The binder covered a mixed surface on the small subunit of molybdopterin converting factor from Anoxynatronum: two phenylalanines on strands, nonpolar loops, a stretch of helix and several positively charged side chains. All structures and binding changes here were computed, with nothing measured in the lab.

Target sequence: MLIHVILAGPLSRYGNGCRELSVEGEKGWQVADLISHLKIPEMSYSFVSIGGRKVEEHRPLSEGVVVTVFPPVSGG

Starting minibinder, 83 residues: QFISEDMTLKEMKAEAKILAKELEDNGFKFSEEERDEVLKRLEEYSYMILKKYNEEEDDANAEIGNDALVIVTDLMWEIEESQ

This is the structural model for those sequences.
């Protein structure tokens, strides 16, 4: 199952410097499985979106999905 | 030009793209004071985009807002890395 991932801002470090990458996932993966595969610490991101909508970590992934991961915004 | 709260998400994305192009052409070269000011403005832009994105009911417009937020988030990171 091919998953397209966009890693915003500093999260690109979890894509070896690439902001956009493709991940070969297994059938039945949820968002949490993708996050774990990329080794993104829970404290390093704020939310995940699919199709422009915030999604929960248990959201099932499908073939060709585009998943965007956003870091926390500084409290200025 | 900068993003303002009365813009649509489509306008915000377009302005974010223009700003990104201008900063990339400038090579992200700032004085310490200019860098801090630009970062502060980009943070304000991210909150404006996020507010409108969170209220958006149309899926296509929400996706546009998502794209605009990525552009601004990447710009803040680029500025932090270019010091």
């Amino acid at each position: 199952m091919l998953i397209h991932v966009i890693l915003a801002g500093p999260l690109s470090r979890y894509g070896n410097g690439c902001r956009e990458l493709s991940v070969e996932g297994e059938k039945g993966w949820q968002v949490a499985d993708l996050i774990s595969h990329l080794k993104i610490p829970e404290m390093s991101y704020s939310f995940v979106s699919i199709g422009g909508r915030k999604v929960e970590e248990h959201r099932p992934l499908s073939e060709g999905v585009v998943v965007t991961v956003f870091p926390p915004v500084s409290g200025g | 030009q900068f993003i303002s709260e009365d813009m649509t998400l489509k306008e915000m994305k377009a302005e974010a793209k223009i700003l990104a192009k201008e900063l990339e052409d400038n090579g992200f070269k700032f004085s310490e004071e200019e860098r801090d000011e630009v970062l502060k403005r980009l943070e304000e832009y991210s909150y404006m985009i996020l507010k409108k994105y969170n209220e958006e009911e149309d899926d296509a417009n929400a996706e546009i807002g998502n794209d605009a937020l990525v552009i601004v988030t990447d710009l803040m990171w680029e500025i932090e890395e270019s010091q």

The binder met this surface with its second and third helices and the loop between them.

Trial 1 tested Asn54Trp, which was predicted to neither help nor hurt binding. On helix 2, a hydrogen bond to target Lys54 gave way to packing against that lysine and target Phe47, perhaps an even trade. The starting design remained the running best.

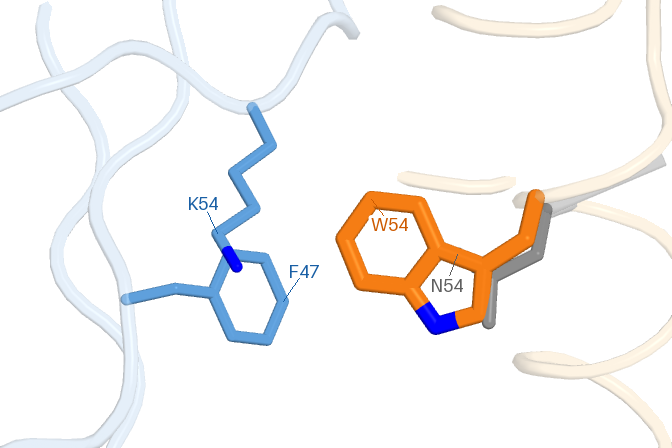
Asn54Trp beside target Phe47 and Lys54, with the old side chain gray, the new one orange and target residues blue. In every panel, a dashed line is a polar contact in that particular model; some don't hold up in repeat predictions, and the text doesn't count them.

In trial 2, Thr73Asn was predicted to favor complex formation and was carried forward. Both side chains lay on helix 3 against target Ala8 and Pro71, so local contacts did not explain the gain. A new hydrogen bond from binder Trp77 to target Ser12 may have contributed.

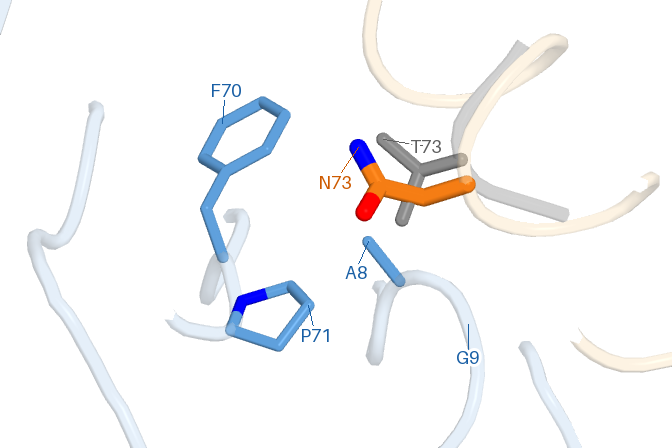
Thr73Asn with target Ala8, Gly9, Phe70 and Pro71.

Trial 3, Ala62Leu, came out as a large loss for predicted binding and was dropped. The helix 3 alanine had rested against target Arg53, and leucine reached target Gly52 as well. However, binder Glu56 and Asp58 lost their backbone hydrogen bonds to that arginine, suggesting that the extra bulk disturbed the loop.

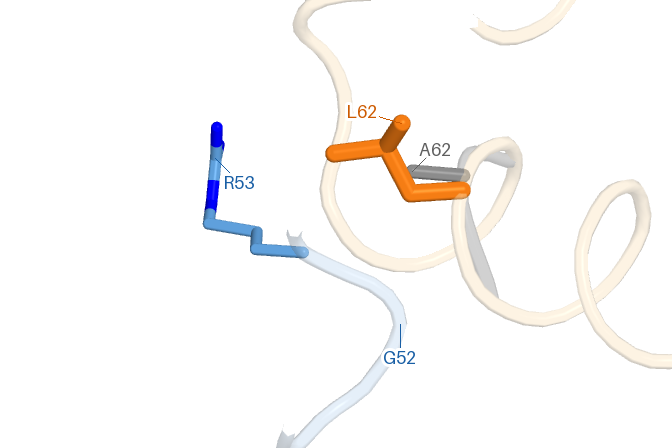
Ala62Leu with target Gly52 and Arg53.

In trial 4, the variant with Tyr47Phe, Asp59Pro and Glu78Arg had a greatly weakened modelled interaction and was discarded. Binder Tyr47 had touched target Val73 and Gly76, while the two acids had formed salt bridges with target Arg53 and Arg19, respectively. The variant could not be placed reliably. Removing both acids was a plausible cause, but no single mutation could be blamed.

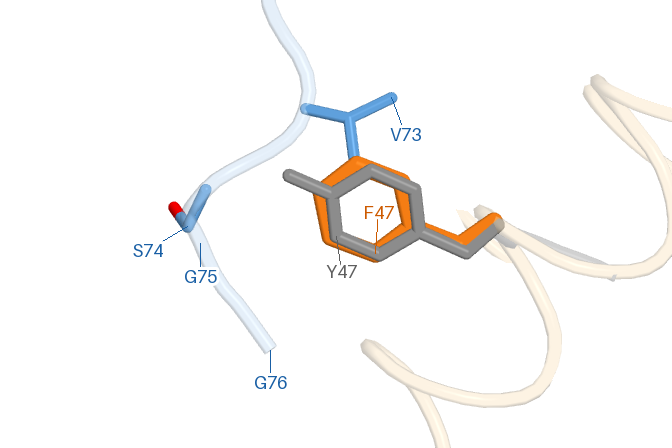
Tyr47Phe, laid onto the earlier design's pose, near target Val73 through Gly76.

Trial 5 evaluated Tyr47Asn, Asn73His and Asp74Asn, which together helped predicted binding and entered the running best. Binder Asn47 only grazed target Val73, where tyrosine had packed, and His73 kept the contacts with target Ala8 and Pro71. Binder Asn74 retained the hydrogen bond to the target Gly9 backbone, but packed against target Arg19 instead of forming a salt bridge. Binder Trp77 lost its bond to target Ser12. These contacts offered no clear reason for the gain.

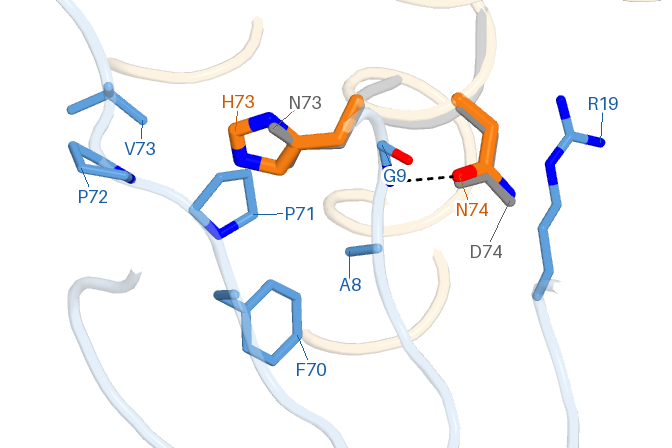
Asn73His and Asp74Asn with target Ala8, Gly9, Arg19 and Pro71.

Asn66Val, in trial 6, was predicted to strongly disfavor complex formation and was not kept. The helix 3 asparagine had hydrogen-bonded to target Ser49 while lying against Gly52 and Phe70. Valine kept that packing and added target Thr68, but its side chain cannot hydrogen-bond. Binder Tyr53 also lost contact with target Phe47. The polar bond was probably worth more than the added nonpolar contact.

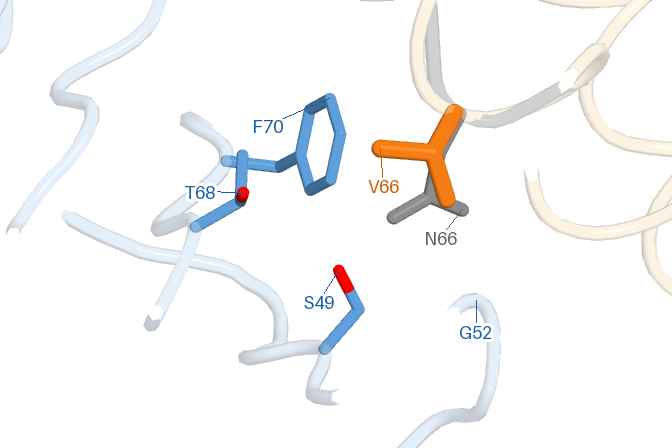
Asn66Val with target Ser49, Gly52, Thr68 and Phe70.

Trial 7 combined Asn47Met, Glu57Arg and Asp59Pro, a large predicted loss that left the running best unchanged. Methionine packed against target Val73, and the new loop arginine kept the backbone bond to target Arg53. Proline merely brushed target Gly51 and Arg53, giving up the salt bridge. Removing two acids and adding a positive charge near an arginine may have been costly, although the effects could not be separated.

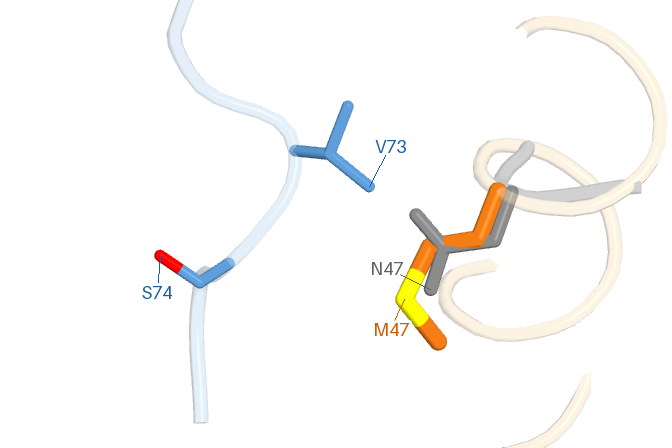
Asn47Met with target Val73 and Ser74.

In the Asp58Glu variant of trial 8, the modelled interaction was preserved, and the running best stood. Either acid in this loop position made only glancing contact with target Arg53, so lengthening the side chain at the same charge apparently mattered little.

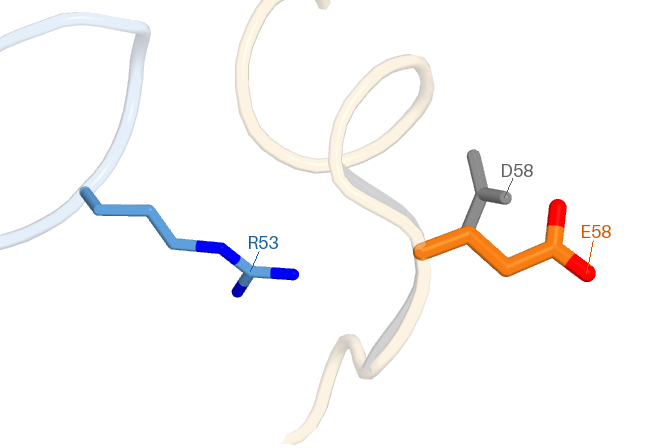
Asp58Glu with target Arg53.

Trial 9 tested Asp59Tyr, which badly hurt predicted binding and was dropped. Tyrosine on helix 3 lay against target Arg53 but could not replace the salt bridge. Binder Ala62 shifted its contact from target Arg53 to Gly52, which binder Asn66 no longer touched. Like the proline variant, this suggested a need for negative charge here.

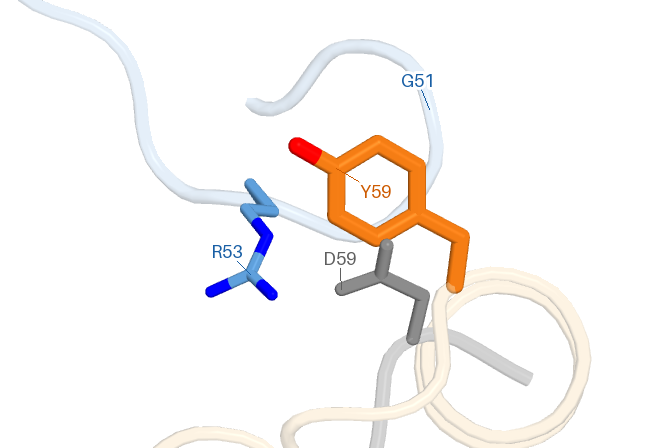
Asp59Tyr with target Gly51 and Arg53.

In trial 10, Asn66Leu, Asn74Thr and Trp77Gln were together predicted to disfavor complex formation severely and were discarded. The original helix 3 residues had supplied hydrogen bonds to target Ser49 and Gly9, plus a broad ring over target Gly9 and Pro10. No dependable arrangement emerged for the variant, so its contacts were unknown.

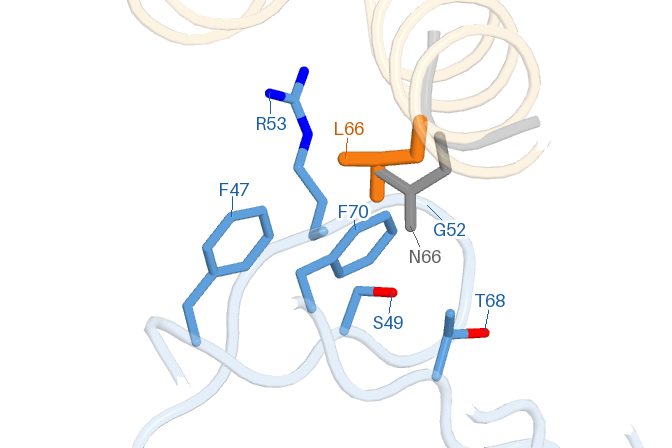
Asn66Leu with target Ser49, Gly52, Phe70 and their neighbors.

Trial 11, Asn74Lys, amounted to a large loss for computed binding and was set aside. Asparagine had bonded to the target Gly9 backbone beside target Arg19. The variant's placement was uncertain, but a long, positive side chain could plausibly be repelled by that arginine.

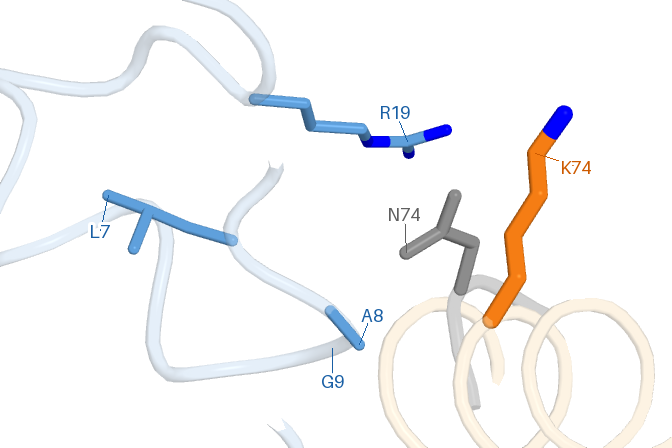
Asn74Lys with target Leu7, Ala8, Gly9 and Arg19.

With Asn74Tyr in trial 12, the predicted interaction was much weaker, so asparagine stayed. Tyrosine still touched target Arg19 but lost the bond to target Gly9, and binder Glu78 lost its salt bridge to that arginine. Binder Trp77 regained its bond to target Ser12, evidently without compensating. Since tyrosine is neutral, size and hydrogen-bond geometry probably mattered here, whatever the role of charge.

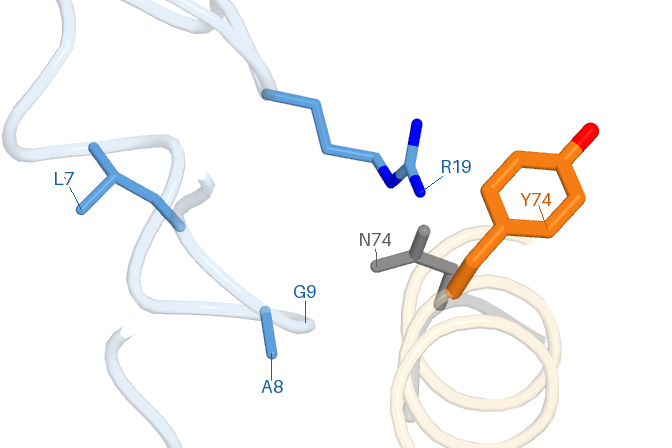
Asn74Tyr with target Leu7, Ala8, Gly9 and Arg19.

Trial 13 evaluated Asp58Ala, which sharply hurt predicted binding and was not retained. Aspartate had only skimmed target Arg53, and alanine made no lasting target contact. Binder Glu56 also lost its backbone bond to that arginine. Because glutamate had been tolerated, an acid here may have supported the loop's shape or attracted the arginine from a distance.

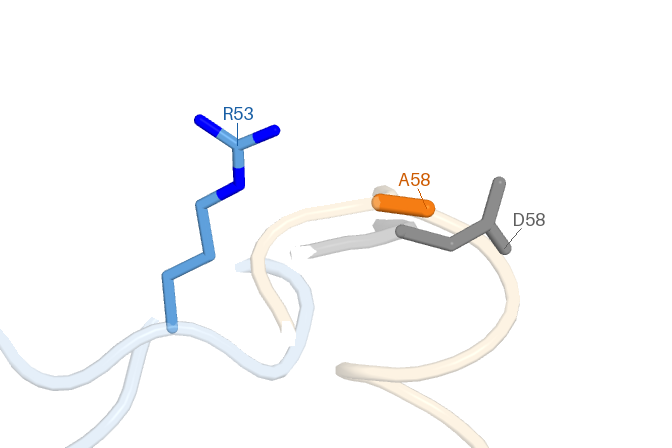
Asp58Ala with target Arg53.

Ser46Ala, in trial 14, was predicted to favor complex formation and joined the running best. On helix 2, serine had scarcely reached target Val73, whereas alanine packed against it. Binder Leu69 and His73 also gained contacts with target Phe47 and Val73, respectively. Removing the hydroxyl probably suited the nonpolar valine and let the helices settle against the target.

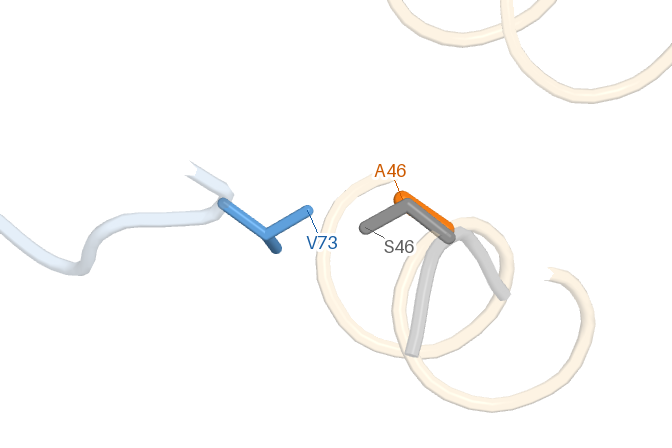
Ser46Ala with target Val73.

Trial 15, Trp77Asp, was a large loss for modelled binding and was dropped. In the running best, this helix 3 tryptophan covered target Gly9 and Pro10 and again bonded to Ser12. Aspartate still touched the first two but exchanged that bond for a salt bridge with target Arg19. Binder Asn47 and Leu69 lost their packing against target Val73 and Phe47, suggesting that the large ring helped seat the whole binder.

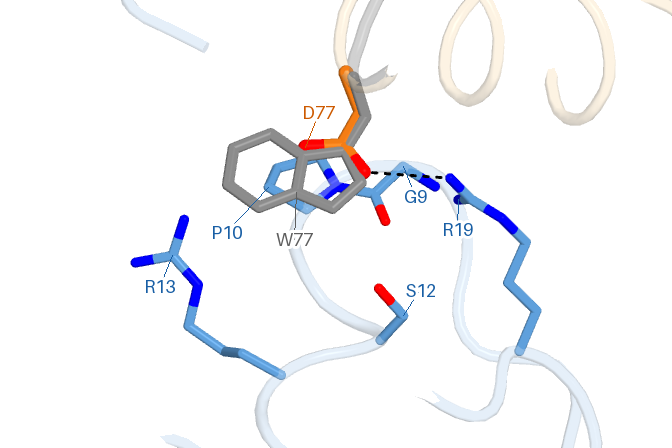
Trp77Asp with target Gly9, Pro10, Ser12, Arg13 and Arg19.

Trial 16 revisited Ala62Leu, and the predicted interaction was preserved, leaving the running best in place. As before, leucine added target Gly52 to its Arg53 contact and cost binder Glu56 its backbone bond. This time binder Asp58 had no such bond to lose, which may explain the milder result. A mutation's effect could depend on the surrounding sequence.

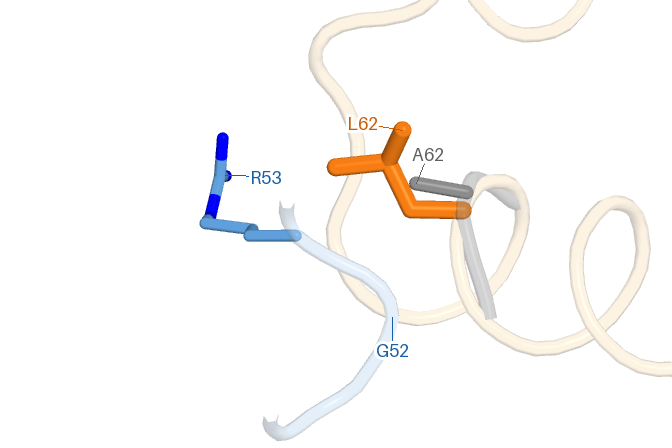
Ala62Leu with target Gly52 and Arg53.

Trial 17 tested Glu57Asp, Ala62Leu and Glu78Asp, which together neither helped nor hurt predicted binding and were not adopted. Binder Asp57 added a salt bridge to its backbone bond with target Arg53, leucine again reached target Gly52, and Asp78 kept the bridge to target Arg19. Binder Asn66 and Asn74 gained hydrogen bonds to target Gly52 and Arg19, while binder Glu56 lost its bond to target Arg53. Added contacts did not guarantee improvement.

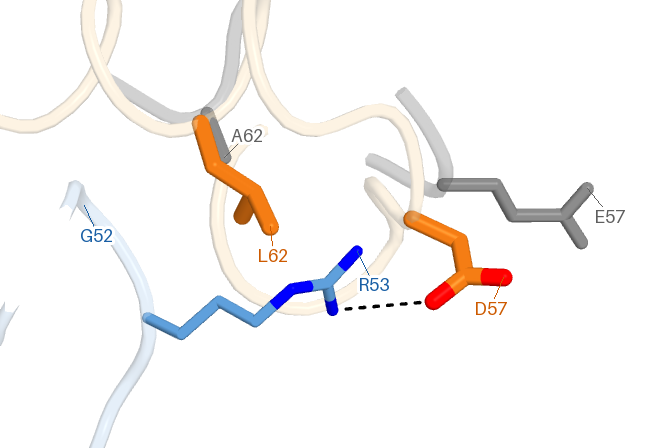
Ala62Leu and Glu57Asp with target Gly52 and Arg53.

The overall best came from trial 14 and was predicted to bind far better than the start, with a confidently modelled interface. Its net mutations were Ser46Ala, Tyr47Asn, Thr73His and Asp74Asn.

Final sequence: QFISEDMTLKEMKAEAKILAKELEDNGFKFSEEERDEVLKRLEEYANMILKKYNEEEDDANAEIGNDALVIVHNLMWEIEESQ

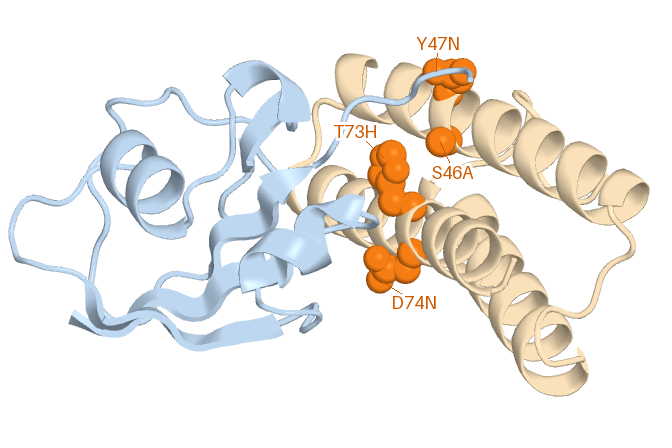
The final complex, with the target pale blue, the binder pale orange and side chains that differ from the start as orange spheres.

Against this target, the predictions favored nonpolar packing bordered by precise polar contacts. Binder Leu50, Tyr53, Leu69 and Val70 covered target Phe47 and Phe70, although they were never varied. Alanine at binder position 46 suited target Val73, His73 lay against target Ala8, Pro71 and Val73, and tryptophan at 77 suited target Gly9 and Pro10. Short hydrogen-bonding side chains were favored at binder positions 66 and 74, facing target Ser49 and Gly9. Acids were favored at binder positions 58 and 59 near target Arg53, and either acid at 78 could pair with target Arg19. The predictions argued against removing these acids, making position 66 nonpolar, placing a long or bulky side chain at 74, or shrinking 77 to a small polar residue, while leucine at 62 was neutral at best.